# Shaping a nanobody against a Pseudomonas DUF7693 protein

The target was a DUF7693 domain-containing protein from Pseudomonas, possibly a single domain of a larger chain. Its binding site lay mainly on beta strands, where small and hydrophobic side chains sat beside charged ones, and it reached a helix near the C-terminus.

Target sequence: MTATAATVSAREAYQVLKDMALETRVISACAAADDTVSVETDGWRMVLLTQGTVLVGCQHCRSPDGRHGSLDSWQRYGTNPVALMSTWEHAQVERLLSVSQRQLHDTPV

Starting nanobody (VHH): QLQLVESGGGLVQAGGSMRLSCAASRNIRLFTVGWHRQAPGKQRELVAKISLNKLTYADSVKGRFTISRDNTKNTVYLQMNSLKVEDTAVYYCAAEDWMSDDVYWGQGTQVTVSS

Structure prediction before any mutation:
Amino acid sequence: MTATAATVSAREAYQVLKDMALETRVISACAAADDTVSVETDGWRMVLLTQGTVLVGCQHCRSPDGRHGSLDSWQRYGTNPVALMSTWEHAQVERLLSVSQRQLHDTPV
Amino acid sequence: QLQLVESGGGLVQAGGSMRLSCAASRNIRLFTVGWHRQAPGKQRELVAKISLNKLTYADSVKGRFTISRDNTKNTVYLQMNSLKVEDTAVYYCAAEDWMSDDVYWGQGTQVTVSS
């Protein structure tokens, strides 16, 4: 098997987060576990790092066409996509993730 | 590497209920997990799946089947109610790594619904 797809850049991943903050991309699935929140939006899959309710990073993401980005690759060339977000964008995404999680039926007991 | 083992199948009367279980060899939290079935002479078809908090059902089973999972037990369940003869099939547990395209299958469990 050969991995031939270009990677997802930090700016591209940030654009997805910005679009979520602006609600031009809708969260279609969301689940929290440990210090992460996993989210699907417009076919994107993102594992976001959290400290409590605070969004602190993006660990991994996968584009709808199968490209990948990760914290390891982004640190090599600059910064985490979450570090590019404004204060307002942070607050919006954190609120939207909180709302989306409240509809979870499969929370472990 | 992920191994899946189905259990709970067997013979049941039409109108009856049955619960299938699928034990995974490790944590399946970041997998899309689900059930497929294959009746004799037919193509394998999706029955139900879970991706994060999103549940998806085939039209033929909506309202009768319920998929769930317990991530602490690495187990996926399929509760089948109001069973019909056309539900007779081999049921397969499937798990797709949420970040990659890797798909893992169990060996299947037979469900036979008698009239």

All structures and effects on binding described here were computed, not measured. Residues are numbered sequentially along each chain, without an antibody numbering scheme.

The starting binder used all three of its complementarity-determining regions (CDRs). In CDR1, R29 lay against target A33. In CDR2, L52 covered target A29, C30, A31, S38 and V39, while N53 hydrogen-bonded to the target backbone. In CDR3, W98 and M99 rested on the target strand from R45 to V47, and D101 formed a salt bridge with target R62.

## CDR2 and CDR3 on the target's strands

The first mutant, L30F with L52F, ranked far worse than the starting design. Binder L30 had only grazed target S38, whereas L52 had fitted against the strands. The mutant could not be placed reliably on the target. A rigid phenyl ring may have been too bulky at either position, but the edits were not tested apart.

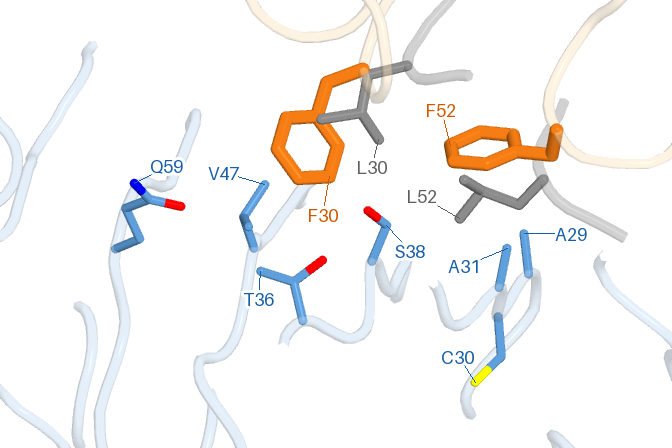
L52F and L30F near target A29, C30, A31, S38 and V47, with old side chains in gray, new ones in orange and target residues in blue. In every panel, a dashed line is a polar contact in that particular model; a bond that most other predictions lack is treated as absent in the text.

Pairing N53I with W98Y was predicted to be severely damaging. Binder N53 had hydrogen-bonded to the backbone of target C30 and S100, which an isoleucine side chain cannot do. Tyrosine also offered a smaller ring where W98 had covered target S38, V39 and R45 to V47. With no dependable model of the complex, the cause remained uncertain.

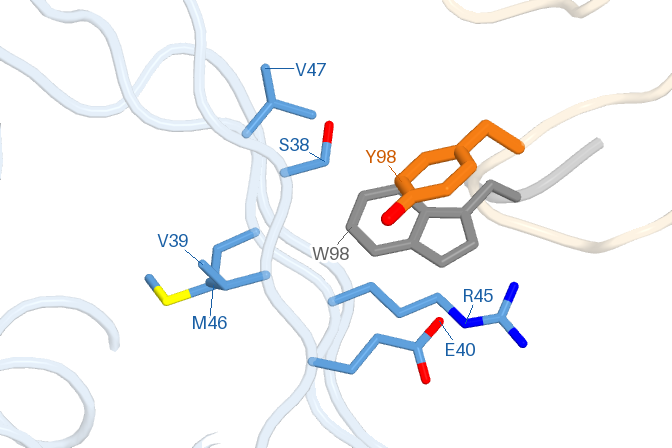
W98Y beside target S38, V39, E40, R45 and V47.

R29P with L55I ranked about level with the starting design. Proline gave up the CDR1 contact with target A33. In CDR2, where L55 had only brushed target D106, I55 lay against Q103 and made backbone hydrogen bonds with L104 and D106. The loss and gain may have offset each other, and neither edit was kept.

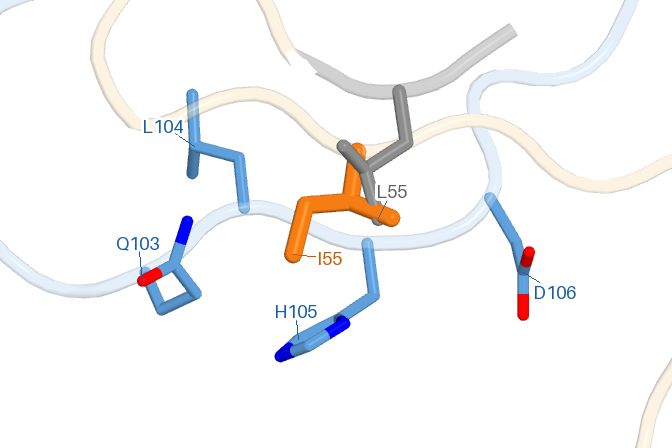
L55I alongside target Q103, L104, H105 and D106.

The predicted effect of S51P with W98F was negative. Binder S51 had scarcely reached target A29 and E40, so it had little contact to lose, but proline could have strained the CDR2 backbone. Phenylalanine could also have covered the strands less fully than tryptophan. No clear binding arrangement emerged to distinguish these possibilities.

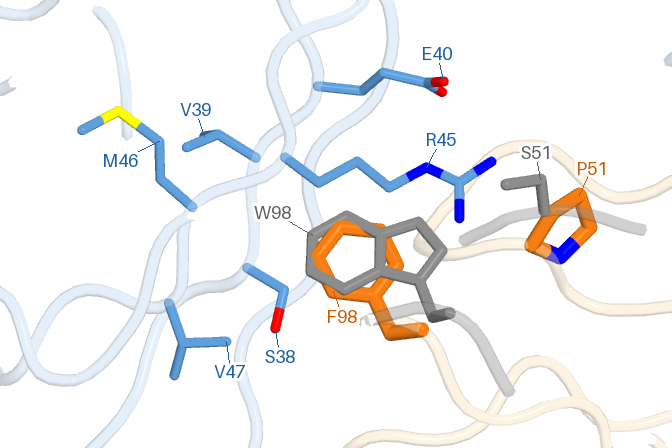
W98F and S51P with target S38, E40, R45 and V47.

N53T alone scored below the starting design. The mutant had no reliable placement, but here the loss belonged to a single edit. Threonine is polar, yet shorter than asparagine and branched close to the main chain. It probably could not reproduce the amide's bonds to the backbone of target C30 and S100.

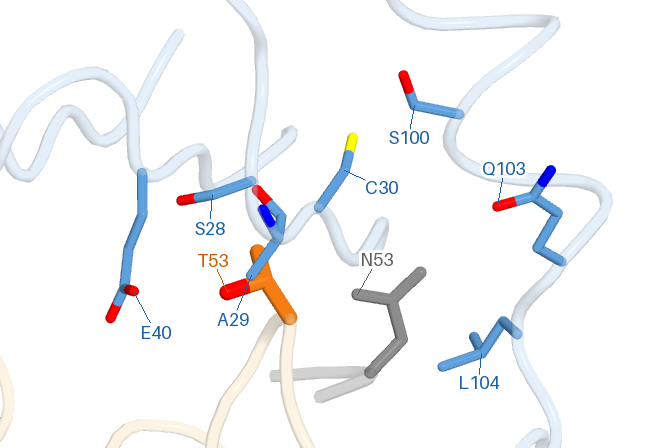
N53T, overlaid on the earlier design's pose, near target C30, S100 and L104.

Together, R29M, N53Y and W98L were predicted to diminish binding greatly. They removed a charge beside target A33, put a large ring in place of the backbone-binding amide, and replaced the broad CDR3 indole with a smaller aliphatic group. Any of these could have contributed, and the model gave no trustworthy view of the new contacts.

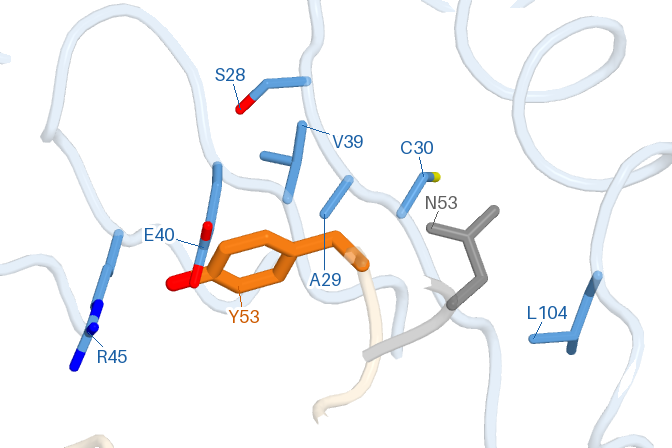
N53Y, superimposed on the earlier design's pose, with target A29, C30, E40 and L104.

A mutant carrying S51W, N53M and D101Y ranked far worse than the starting design. Methionine lacked the amide with which N53 had bonded to the target backbone, and tyrosine lacked the charge that had paired D101 with target R62. Those losses, or the bulk added at position 51, may explain why no convincing complex was found.

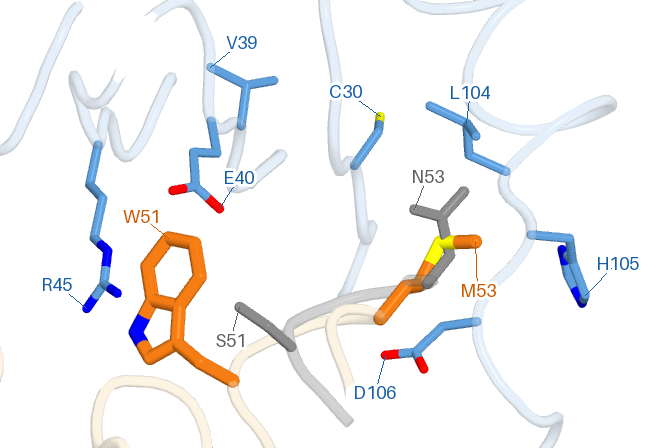
N53M and S51W amid target C30, E40, R45, L104 and D106.

The combination of S51Y, N53T and W98F scored far below the starting design. Its position on the target was unresolved. N53T had already been unfavorable alone, and the larger drop suggested a further cost from one or both of the ring edits in this setting.

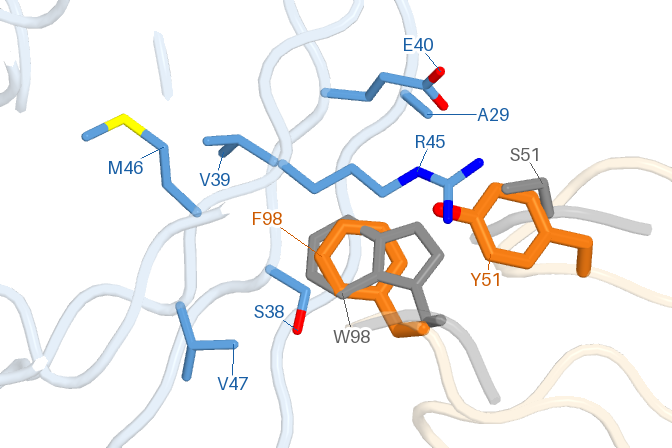
W98F and S51Y near target A29, S38, E40, R45 and V47.

The combination of S51Y, L55G and W98Y scored above the starting design and became the best design so far. Unlike the small serine, Y51 lay against target A31 and S38 and hydrogen-bonded to S38. Y98 covered less surface than tryptophan, but kept the backbone bond to target R45 and added a hydrogen bond to E40. G55 made no lasting contact.

The binder also shifted: L52 moved from target A29, C30 and S38 toward A32 and A33, and R29 bonded to target T36. Tyrosine plausibly suited this partly polar surface by offering both a ring and a hydroxyl, although no single edit could be credited.

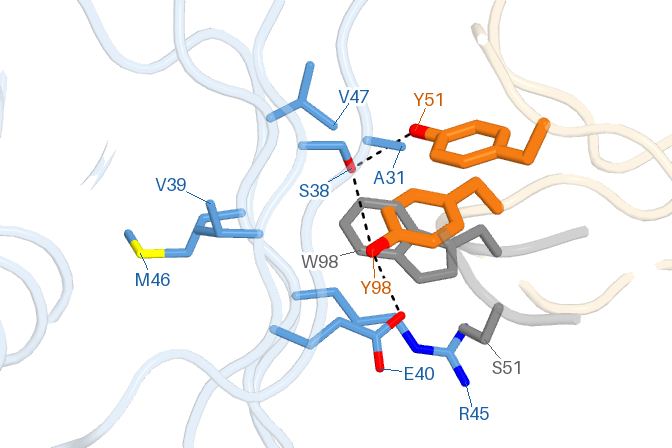
W98Y and S51Y near target A31, S38, E40, R45 and V47.

## The arginine patch and the flank of CDR2

Y98F, S100E and D101N together had a strongly negative predicted effect relative to the best design so far. Lacking the hydroxyl, F98 lost the bond to target E40 and lay against R45, H60, C61 and R62. Neutral N101 gave up the salt bridges that D101 had by then formed with target R45 and R62, and E100 found no stable partner. As the binder shifted, Y51 also lost its hold on target A31 and S38. The polar groups of CDR3 therefore seemed to help align the whole interface.

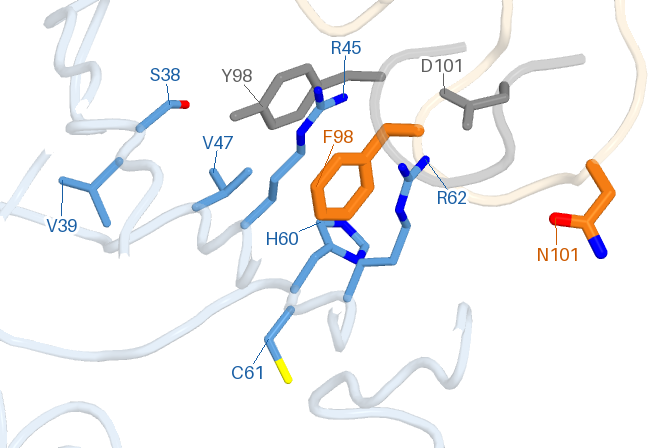
Y98F and D101N with target S38, R45, H60, C61 and R62.

G55P was predicted to be tolerated, with no appreciable change in rank. Neither residue made a persistent target contact at this CDR2 position. Since the most flexible and the most constrained amino acids fared alike, flexibility here was probably unimportant. Glycine was retained.

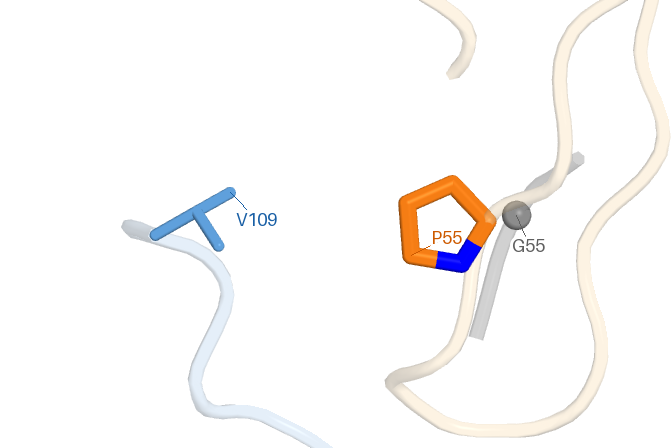
G55P with target V109.

Y57H with Y98D ranked worse than the best design so far. In CDR2, H57 gained hydrogen bonds to target D106, while D98 formed a salt bridge with target R45. However, the binder sat in a different orientation, and position 98 no longer touched target S38, E40 or V47. The new polar contacts apparently did not make up for what was lost.

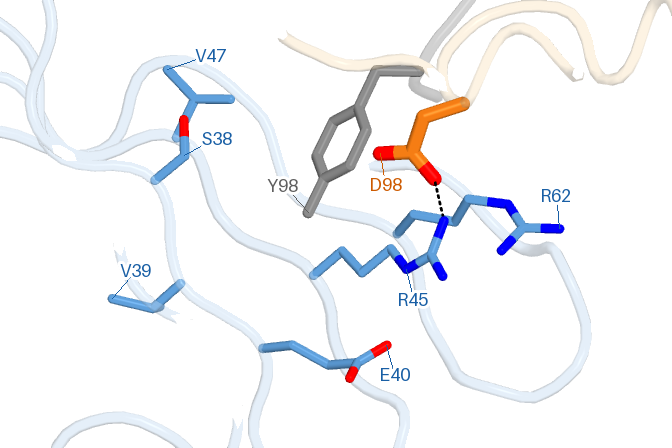
Y98D among target S38, E40, R45, V47 and R62.

## CDR1 and the edges of the site

R29H was predicted to boost binding and was carried into the best design so far. Histidine preserved the hydrogen bond to target T36 and also packed against that residue, which binder L52 now touched as well. A compact polar ring may have fitted this small threonine more closely than a long, mobile arginine.

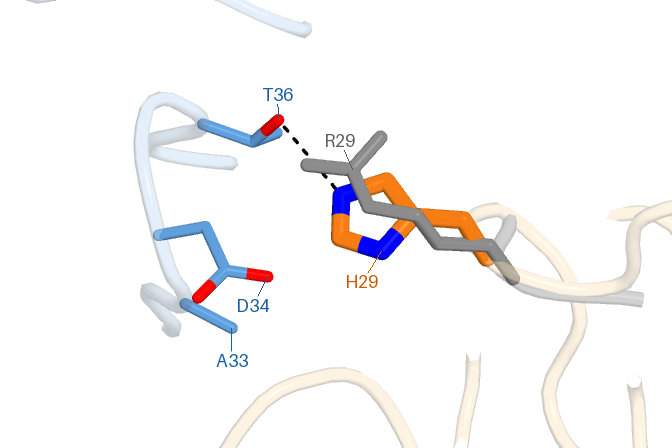
R29H beside target A33, D34 and T36.

The CDR2 edits K54Y and T56H were predicted to diminish binding. K54 had formed a salt bridge with target D106. Y54 instead lay against target A31, A32 and P108, and H56 hardly reached D106. Neighboring binder N53 also lost the hydrogen bonds it had by then made with the backbone of target A32. The added ring contacts seemed a poor exchange for these polar interactions.

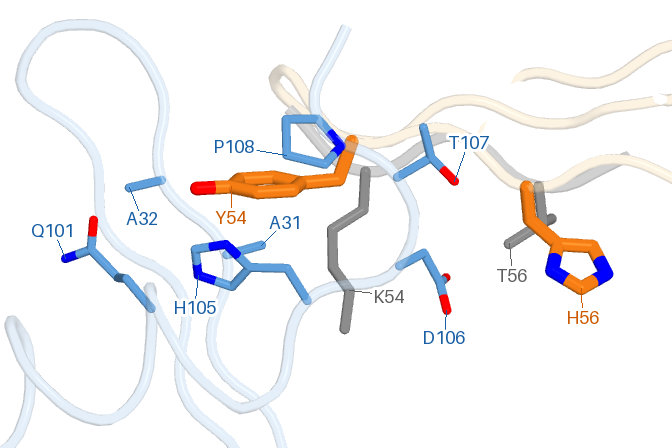
K54Y and T56H near target A31, A32, D106 and P108.

S100T scored about the same as the best design so far and was not kept. At this CDR3 position, serine and threonine both only skimmed target R62 and H68, so the extra methyl group probably had little to engage.

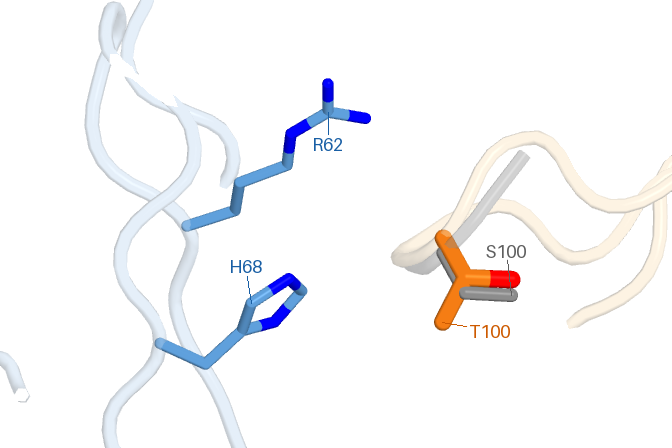
Binder edit S100T beside target R62 and H68.

For L30N with Y98Q, the predicted effect was negative. Binder L30 and Y98 had both rested on target V47, and neither replacement did. N30 bonded to target S38, while Q98 left S38 and E40 and engaged R45 and R62. The binder shifted, and H29 lost target T36. Giving up nonpolar cover over V47 may have cost more than the new hydrogen bonds returned.

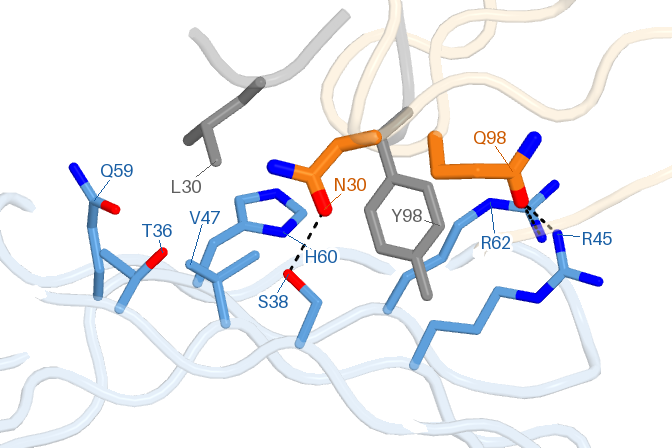
Y98Q and L30N with target T36, S38, R45, V47 and R62.

T32I in CDR1 with V103Y in CDR3 was predicted to be advantageous, and both edits were kept. Neither position held a steady contact with the target before or after, so their own contacts did not explain the gain. Elsewhere, binder K49 gained packing and a hydrogen bond to the backbone of target V109, and K54 bonded to target T107. The larger side chains may have acted indirectly by adjusting the binder's loops.

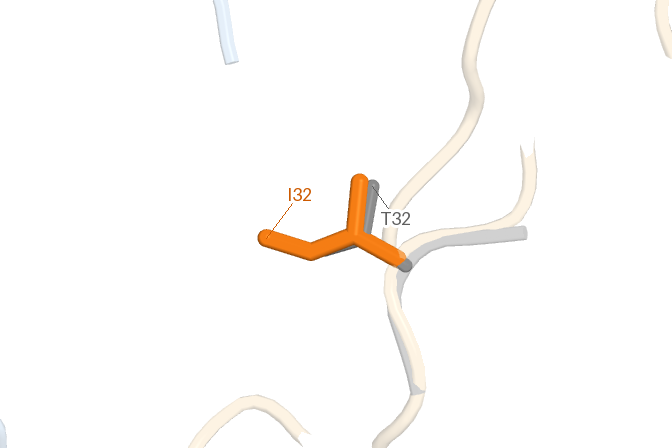
T32I, with no target residue near enough to be drawn.

## The assembled interface

The best design overall carried R29H, T32I, S51Y, L55G, W98Y and V103Y. It ranked far better than the starting design, and its interface was predicted with confidence.

Final nanobody: QLQLVESGGGLVQAGGSMRLSCAASRNIHLFIVGWHRQAPGKQRELVAKIYLNKGTYADSVKGRFTISRDNTKNTVYLQMNSLKVEDTAVYYCAAEDYMSDDYYWGQGTQVTVSS

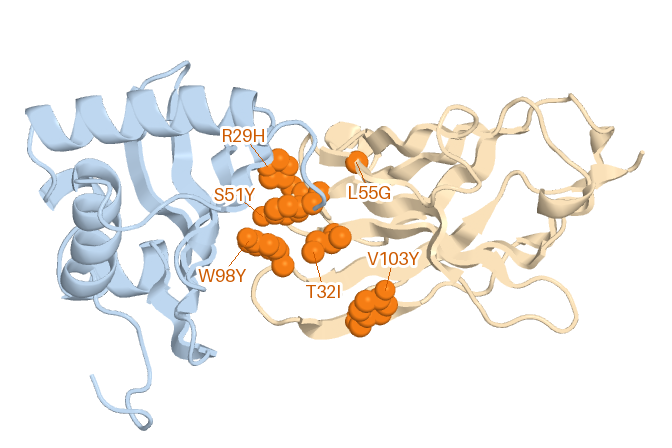
The final complex, with the target in pale blue, the binder in pale orange and side chains that differ from the start as orange spheres.

On the target's strands, the predictions favored side chains that could both pack and hydrogen-bond: binder Y98 at target S38, E40, R45 and V47, Y51 at target A31 and S38, and H29 at target T36. Hydrophobic binder residues filled in around them, with L30 and M99 on target V47 and L52 along target A31 to A33.

At the margins, the favored design used polar partners. An acidic residue at binder position 101 paired with target R45 and R62, and asparagine at 53 bonded to the target backbone. Lysines at 49 and 54, together with T56, engaged the target's C-terminal tail. Binder positions 55 and 100 tolerated the single edits tried there, while I32 and Y103 were favored as a pair without steady target contact.

The predictions argued against replacing N53, and against exchanging Y98 for a residue lacking its ring or its hydroxyl. Mutants that removed the charge of K54 or D101, or replaced L30 or L52, also fared poorly. Only the N53 preference among these was isolated by a single edit, so the others were less certain.